A protein surface built largely from β-strands offers a binder little to grip, and the site on the Weaselvirus tail terminator adds a chemical complication: aliphatic and aromatic side chains lie among hydroxyls and charged groups. A binder must cover the nonpolar parts while compensating any polar group that it deprives of water. Here a nanobody was varied against this surface, each candidate being made from the best design so far. All structures and effects on binding were computational predictions, and none was measured.

The target sequence was: MGLLSTARQDIKETLEQNGIKAVGYNEDNILAPVAIIVPDEMYILPPANKQKMNQLNVGISVLVVASRGLKDKHADELDDLIEKVVLLLDEFMDIDYVTGPGKVSIKSQDHLGAVIHVQYQIKIGGSN

The starting nanobody was: EVQLVESGGGLVQAGGSLRLSCVASGITDPIFEYAWYRQPPGNERDWVATIIMGLEMDADSVKGRFTVSRDNAKNTLYLQMNSLEPEDTATYYCWDHDAGIWGQGTLVTVSS

Computed backbone of the complex, before any changes:
């Protein structure tokens, strides 16, 4: 399993263990409320002050989608979902920024959603 | 190296329409997330719309009047803007999240 697939699986497992349905971007049957885990880009972190750490930075976007509807209760649901996801992922990833909230259409139905951008640092061949 | 070039801006009357284009050049892996932002004169850059894995998400401020779309074969992101209002006057920027880069911007002016 590649490093990016491992990072996505770690996010998926963490969210599901905490009652948040999580799916990968390839899955056909997406039922809100849900977190959709989208791969981003990999790069080696530039050294800061000759940081000799063999680190790989993996960017991942997590699109959170509330239950169908655009009413206040759905906005509240989305706010709670964003907070929960951010707090859970902040324990082992860097939260970069959040886009939204906004309207997203899934299967011709309107939902409120937001994208949580995270970065995951993986030590490559390191000691300790 | 990835570069983004926006086009399609200009002067338009309130109620009119414009279609903005953002052409991505350079060889990259598949691009998963693009966005449009706008910067009204004297204001901060505001999020307008995002396309992520074929899903479109748009800000409440555009009230469903704008549609983001993408042509993967041409590496081009579009913003169709309808029912334009004077408050839509701004410089519009394309954002490639995966590459972490902005375009140069294209000015849209909506007259009453």
């Amino acid at each position: 399993m590649g490093l990016l697939s491992t990072a996505r699986q770690d996010i998926k497992e963490t969210l599901e263990q905490n009652g948040i349905k999580a799916v990968g971007y390839n899955e056909d049957n997406i039922l809100a409320p849900v977190a959709i885990i989208v791969p981003d880009e990999m790069y080696i972190l530039p050294p800061a002050n000759k940081q000799k750490m063999n680190q790989l930075n993996v960017g991942i976007s997590v699109l959170v989608v509330a239950s169908r509807g655009l009413k206040d209760k759905h906005a509240d649901e989305l706010d709670d979902l964003i907070e929960k996801v951010v707090l859970l992922l902040d324990e082992f990833m860097d939260i970069d920024y959040v886009t939204g909230p906004g309207k997203v259409s899934i299967k011709s139905q309107d939902h409120l959603g937001a994208v949580i951008h995270v970065q995951y640092q993986i030590k490559i061949g390191g000691s300790n | 190296e990835v570069q983004l070039v926006e086009s399609g801006g200009g002067l338009v009357q309130a109620g009119g329409s414009l279609r903005l284009s953002c052409v991505a050049s350079g060889i990259t892996d598949p691009i998963f997330e693009y966005a449009w932002y706008r910067q009204p004169p004297g204001n901060e850059r505001d999020w307008v719309a995002t396309i992520i894995m074929g899903l479109e998400m748009d800000a409440d401020s555009v009230k469903g009047r704008f549609t983001v779309s993408r042509d993967n074969a041409k590496n081009t992101l579009y913003l169709q803007m309808n029912s334009l209002e004077p408050e839509d006057t701004a410089t519009y920027y394309c954002w490639d999240h995966d590459a972490g880069i902005w375009g140069q911007g294209t000015l849209v002016t909506v007259s009453s």

In the starting model, binder Ile52, Met53 and Met57 of CDR2 and framework Trp47 lay against the target, while the backbone of binder Asp58 hydrogen-bonded to that of target Lys103. Glu33 in CDR1 bonded to target Ser61 and His117. In CDR3, Trp95 and His97 bonded to target Tyr97, and His97 also to target Asp40.

The first candidate combined I52T, E56D and D98I, and was predicted to be strongly affinity-reducing. Binder Ile52 had rested against target Val38 and Val115, Glu56 had been peripheral, and Asp98 had sat near the like charge of target Asp40. The variant could not be placed reliably. Any relief of repulsion was perhaps outweighed by putting a smaller, polar threonine against the valines.

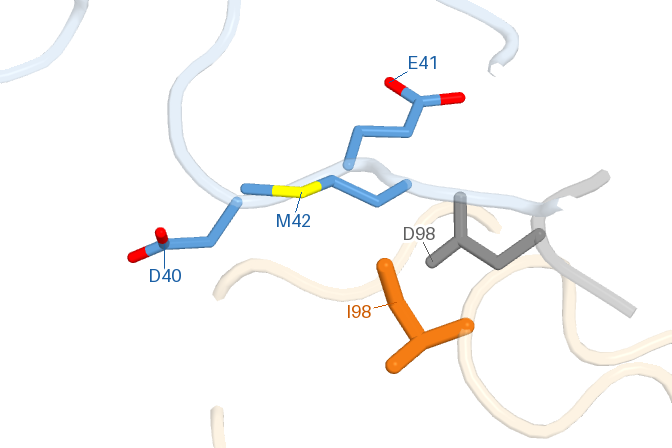
D98I near target Asp40 and Glu41, with the old side chain gray, the new one orange and target residues blue. Throughout, dashed lines are the polar contacts of just the one model drawn; only those that persist from model to model count as bonds in the text.

Following M57Q and D58R, predicted binding was greatly reduced, and no dependable complex emerged. Binder Met57 had stretched across target Thr99, Gly102, Val104, Gly113 and Ala114, a mostly nonpolar patch that probably suited an amide poorly. Binder Asp58 had bonded through its backbone, although a cost from arginine could not be excluded.

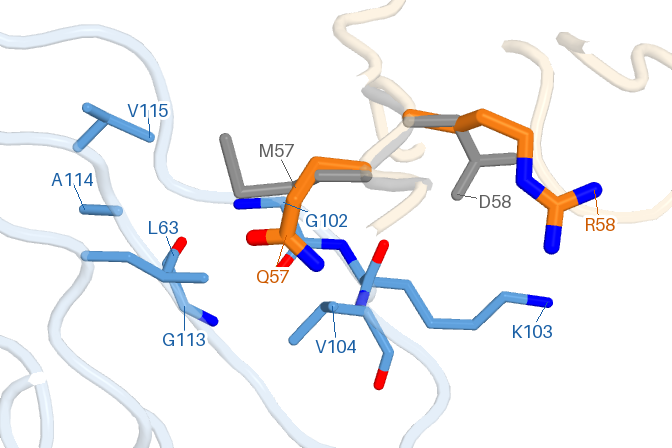
M57Q and D58R overlaid on the earlier pose, beside target Gly102, Lys103 and Val104.

The binder bearing F32H and M57I was expected to hold the target less well than the starting design. Binder position 32 remained marginal, near target Asp40, while Ile57 kept most of the methionine's contacts but missed target Thr99. The shorter, branched side chain may have covered this patch less completely.

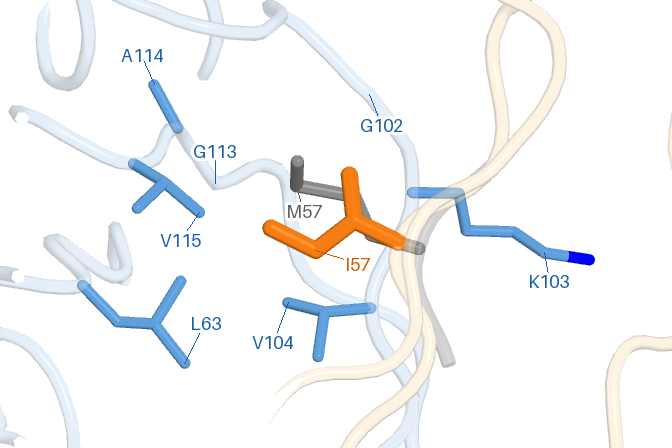
M57I among target Gly102, Val104, Gly113 and Ala114.

Following L55I and D98G, the nanobody was predicted to bind more strongly. Binder Leu55 had only grazed target Leu63, whereas isoleucine settled against it. Gly98 removed a binder carboxylate from beside target Asp40, although binder Asp96 now approached target Glu41. Better packing and less repulsion were both plausible causes, and both substitutions were carried forward.

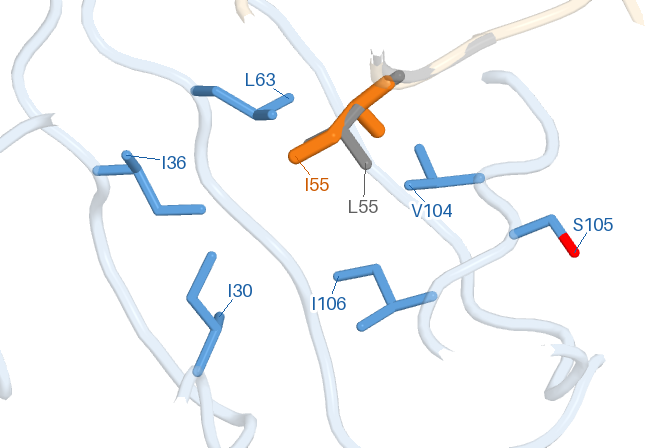
L55I beside target Ile36, Leu63 and Ile106.

The combination of E33W, Y34E and M57P was computed to be severely affinity-reducing, leaving no credible binding geometry. Binder Tyr34 had made no lasting contact, but tryptophan removed the carboxylate that bonded to target Ser61 and His117. Proline, which restricts the backbone, was also unlikely to replace methionine over target Val104 and its neighbours.

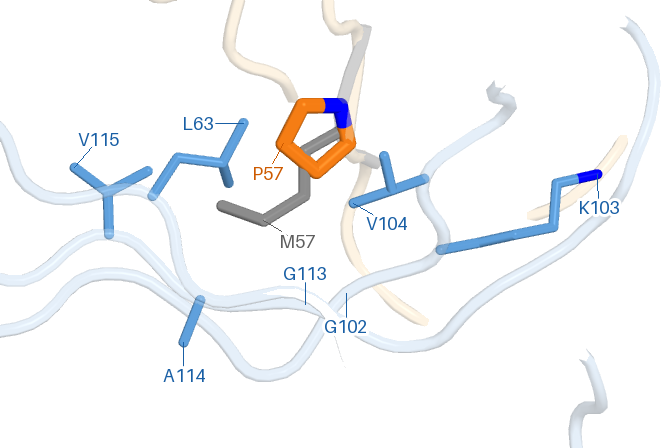
M57P superimposed on the earlier pose, near target Val104, Gly113 and Val115.

After E33Q, M53Y and D58Y, modelled binding fell sharply, and the nanobody's position became uncertain. Glutamine removed the charge facing target Ser61 and His117, while tyrosine put a rigid ring where binder Met53 had fitted against target Tyr25, Ile36 and Val38. Either might have mattered more than the change at binder position 58, which had bonded through its backbone.

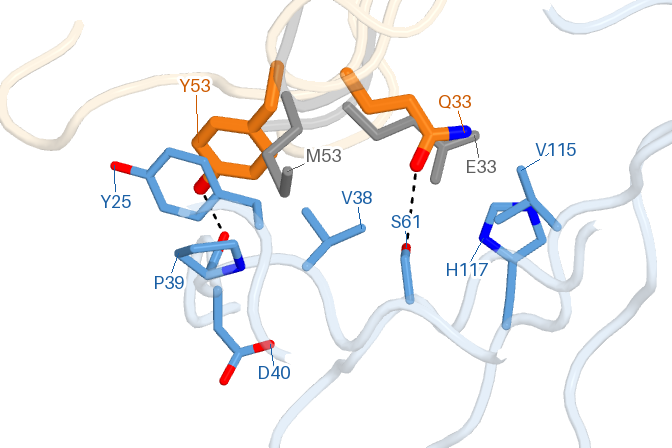
M53Y and E33Q with target Tyr25, Val38, Ser61 and His117.

The candidate carrying I31Q, F32W and Y34R was predicted to adhere far less well than the best design so far. Binder Gln31 retained target Tyr25 but lost Pro39, while binder Trp32 gained a hydrogen bond to the backbone of target Asp40. These modest changes did not explain the loss. Binder Arg34, like the tyrosine, made no persistent contact and may have disturbed the nanobody itself.

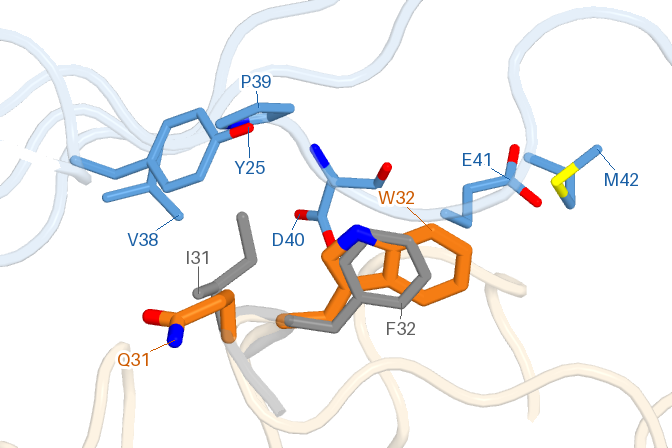
F32W and I31Q near target Tyr25, Pro39 and Asp40.

With D58Y, H97Q and G100K, the nanobody was expected to bind more tightly. Binder Gln97 preserved the histidine's contacts with target Tyr97 and His117 and restored a hydrogen bond to target Asp40, as suits an amide that can both donate and accept. Binder Lys100 brought positive charge loosely toward target Asp96, and the binder's own Asp96 no longer lay close to target Glu41. Binder Tyr58 kept the backbone bond to target Lys103. All three substitutions were retained, their separate contributions unresolved.

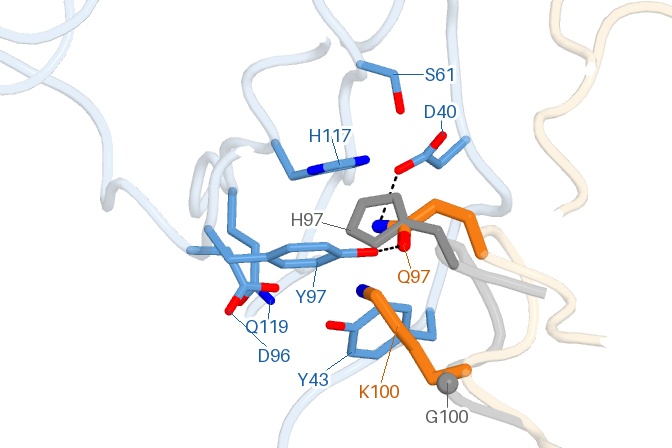
H97Q and G100K with target Asp40, Asp96, Tyr97 and His117.

Together, D29G, I31R and M53V were predicted to be roughly affinity-neutral, and were not kept. Binder position 29 stayed off the interface, Arg31 gave up target Tyr25 and Pro39, and binder Val53 fell short of target Ile36. In possible compensation, binder Phe32 moved against target Tyr25 and Val38, and binder Ile52 against target Val115.

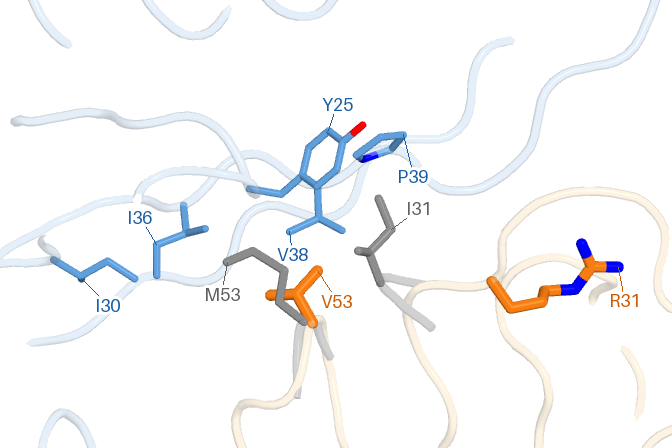
M53V and I31R beside target Tyr25, Ile36, Val38 and Pro39.

Following I31R, I55F and Y58W, computed binding was much reduced. Binder Phe55 added target Ile30 and Ile36 to the isoleucine's partners, Leu63 and Ile106, while binder Arg31 bonded to target Tyr25 and binder Trp58 kept its backbone bond. Binder Met53, however, lost target Ile36, suggesting that the ring crowded this hydrophobic patch, though the contacts alone did not account for so large a decline.

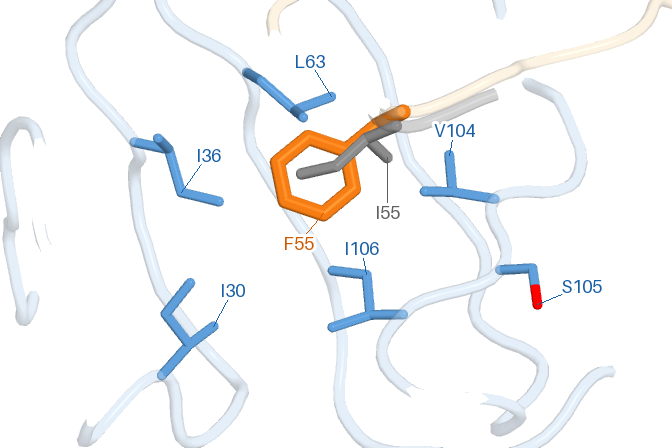
I55F among target Ile30, Ile36, Leu63 and Ile106.

The binder bearing I31V and E33N was modelled as sticking far worse than the best design so far. Its Val31 lost steady contact, and its Asn33 bonded to target Asp40 and Ser61 but no longer engaged His117. Glutamate's reach to that histidine was thus probably worth the cost of lying near a like charge.

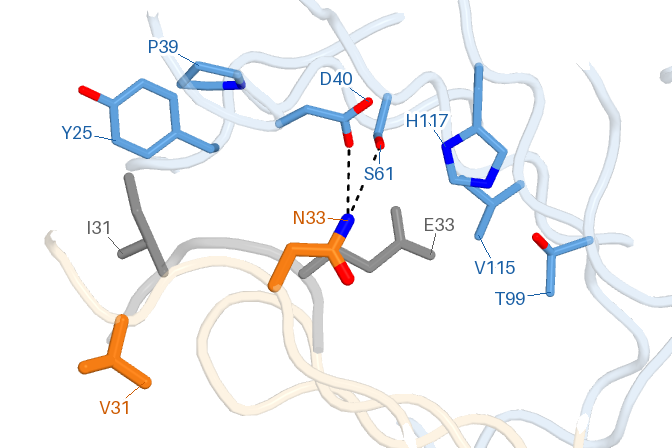
E33N and I31V with target Tyr25, Asp40, Ser61 and His117.

Following I52H and Y58S, the nanobody was predicted to bind much more weakly, with no trustworthy placement. Binder Ile52 had leaned on target Val38, where a polar ring was probably unwelcome, much as threonine had seemed to be. Serine could in principle have kept the backbone bond to target Lys103, but its effect was not isolated.

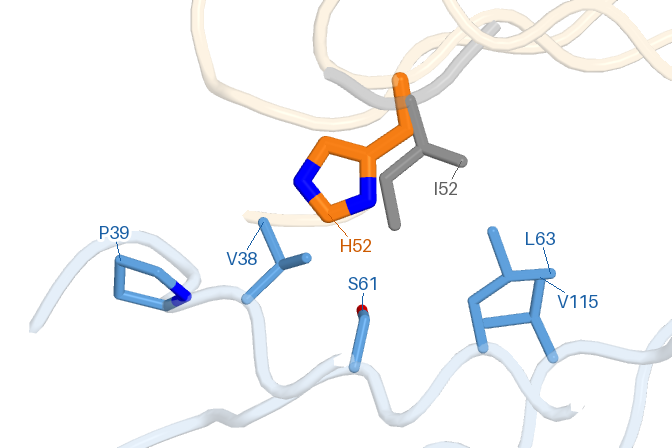
I52H laid onto the earlier pose, near target Val38, Leu63 and Val115.

The set I52W, I55V and A99R was computed to be strongly affinity-reducing, and the complex was poorly defined. Tryptophan may have been too large for the space beside target Val38, and valine too short for target Leu63 and Ile106. Arginine could also have disturbed the backbone bond from binder Ala99 to target Glu41.

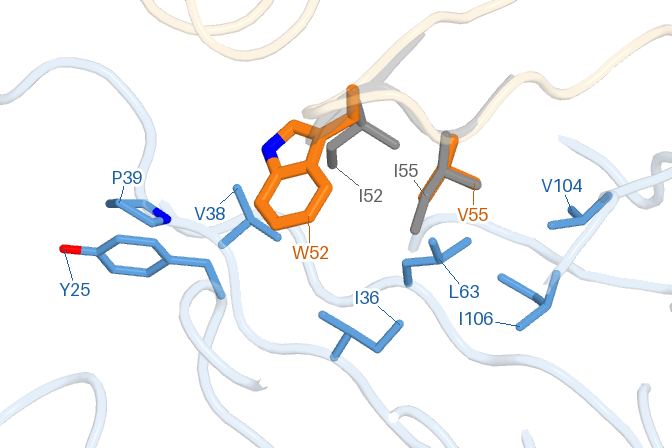
I55V and I52W overlaid on the earlier pose, with target Val38, Leu63 and Ile106.

After M57D and A99K, predicted binding dropped steeply, again without a reliable arrangement of the partners. Aspartate would have put a short, charged group on the patch around target Val104 and Ala114, where shedding its water was likely to be costly. The effect of lysine near target Glu41 remained unknown.

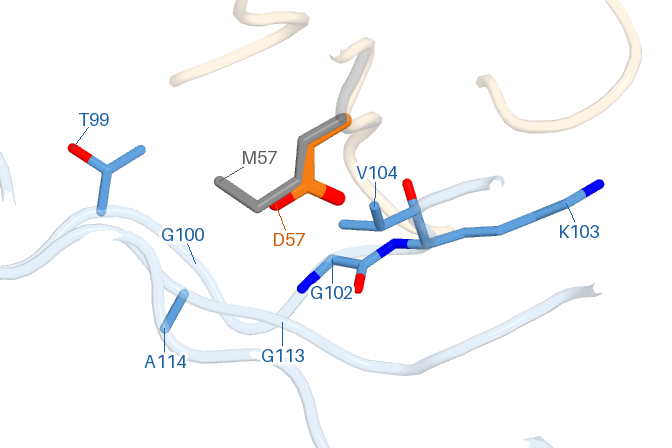
M57D set on the earlier pose, beside target Thr99, Val104 and Ala114.

The candidate with I31S and F32L was expected to hold the target about as well as the best design so far, which remained in place. Binder Ser31 left target Tyr25 and Pro39, but binder Leu32 covered both, along with target Val38, while withdrawing from target Asp40. That aspartate formed a salt bridge with binder Lys100. The neighbouring CDR1 positions appeared able to share the packing.

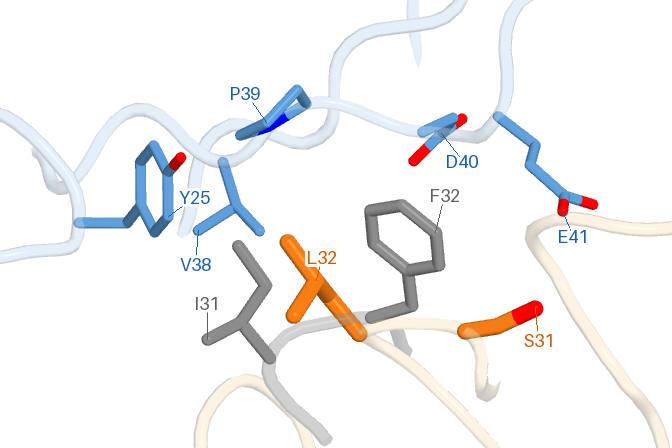
F32L and I31S near target Tyr25, Val38 and Pro39.

Following F32L and G98Y, the nanobody was predicted to bind more weakly. Its Leu32 met target Val38 and Pro39, and its Tyr98 pressed on target Asp40 and Glu41, which glycine had only skimmed. Packing was lost between binder Glu33 and target His117, and between binder Gln97 and target Tyr97, so the added ring may have loosened the polar centre of the interface.

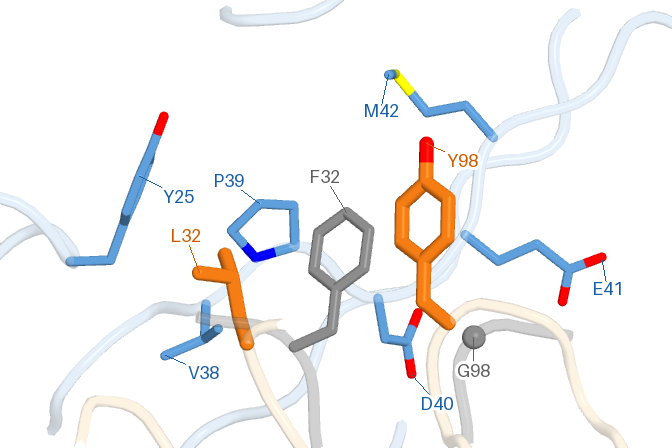
F32L and G98Y with target Val38, Pro39, Asp40 and Glu41.

The pairing of E33N and G98V was modelled as heavily affinity-reducing. Binder Asn33 again kept target Ser61 and lost His117. Although binder Val98 reached target Tyr43 and binder Lys100 paired with target Asp96, CDR1 lost its packing against target Tyr25 and Pro39. The recurring loss with asparagine strengthened the case for glutamate.

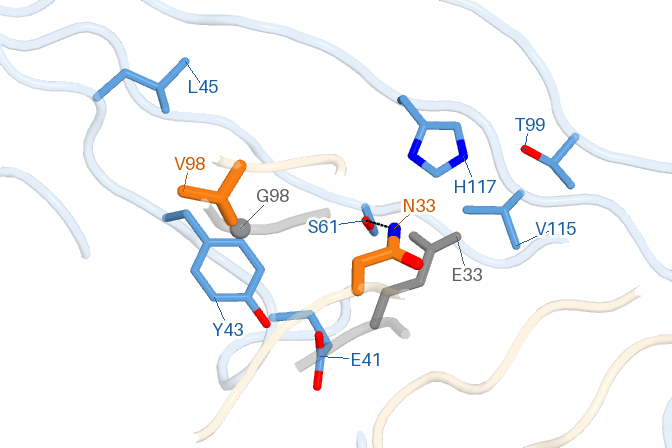
E33N and G98V beside target Tyr43, Ser61 and His117.

With P30E, F32L and E56G, computed binding was reduced. Binder position 30 stayed clear of the target, position 56 remained peripheral, and Leu32 exchanged target Asp40 for Val38. Binder Met53 lost target Ile36, but had also done so in the neutral F32L candidate, so the contacts offered no clear explanation. Replacing proline and introducing glycine may have made the loops too flexible.

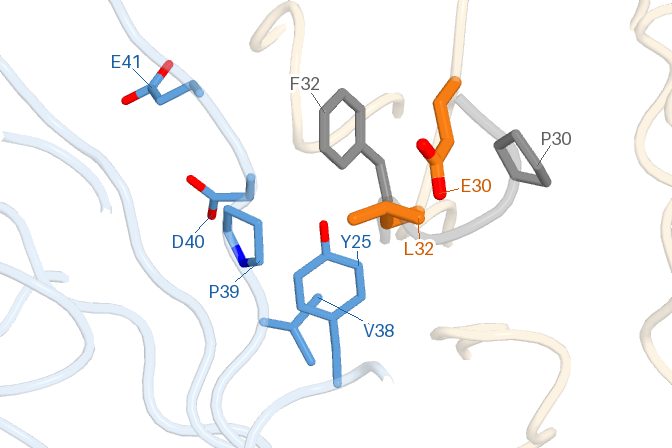
F32L and P30E near target Tyr25, Val38, Pro39 and Asp40.

The binder bearing M57L and Q97Y was predicted to adhere less well than the best design so far. Its Leu57 gained target Lys103 but lost Thr99, Ala114 and Val115, again suggesting that methionine's length mattered. Binder Tyr97 bonded to the backbone of target Val118 in place of target Asp40 and Tyr97, and binder Asp96 drew close to the negative charges of target Asp40 and Glu41.

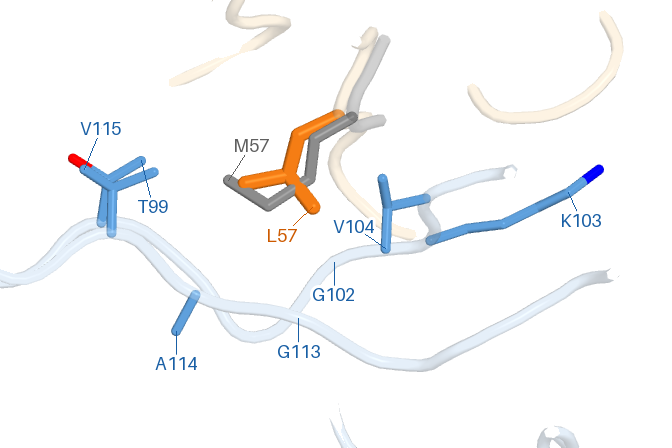
M57L among target Thr99, Val104, Ala114 and Val115.

The best design overall therefore carried L55I, D58Y, H97Q, D98G and G100K. It was predicted to bind better than the starting nanobody, with a confidently modelled interface.

Its sequence was: EVQLVESGGGLVQAGGSLRLSCVASGITDPIFEYAWYRQPPGNERDWVATIIMGIEMYADSVKGRFTVSRDNAKNTLYLQMNSLEPEDTATYYCWDQGAKIWGQGTLVTVSS

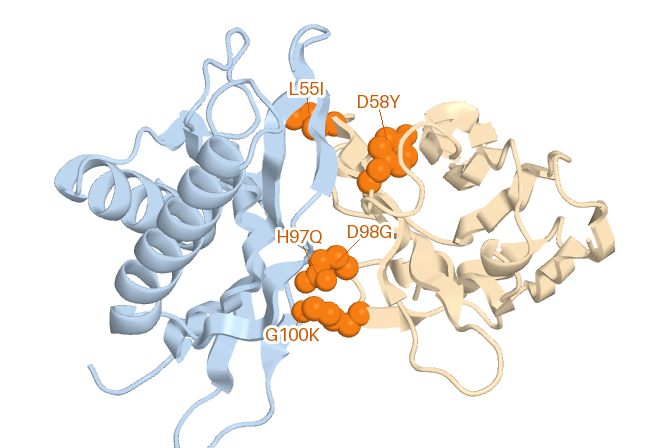
The whole final complex, with the target pale blue, the binder pale orange and side chains that differ from the start as orange spheres.

Because substitutions always came in groups, the preferences of single positions remained inferences. The predictions favored a hydrophobic CDR2 of closely matched size: Ile52 against target Val38, Ile55 against target Leu63 and Ile106, and a long, unbranched Met57 over the patch around target Val104, which binder Trp47 flanked. Binder position 53 accepted methionine or valine, and position 58 contributed a backbone bond. On the polar side, they favored binder Glu33 reaching target Ser61 and His117, binder Trp95 and Gln97 bonding to target Tyr97, and the same glutamine bonding to target Asp40. Beside the target's acids, the preferred CDR3 continued with a small, uncharged Gly98, then Ala99 and a positive Lys100. Binder positions 31 and 32 allowed some exchange of packing roles.

The changes to avoid, on these predictions, were polar or bulky residues at binder position 52, an aromatic ring at 55, any of the replacements tried for Glu33 or Met57, and acidic or larger side chains at 98. Additional contacts were not favored when they came at the expense of those already holding the interface together.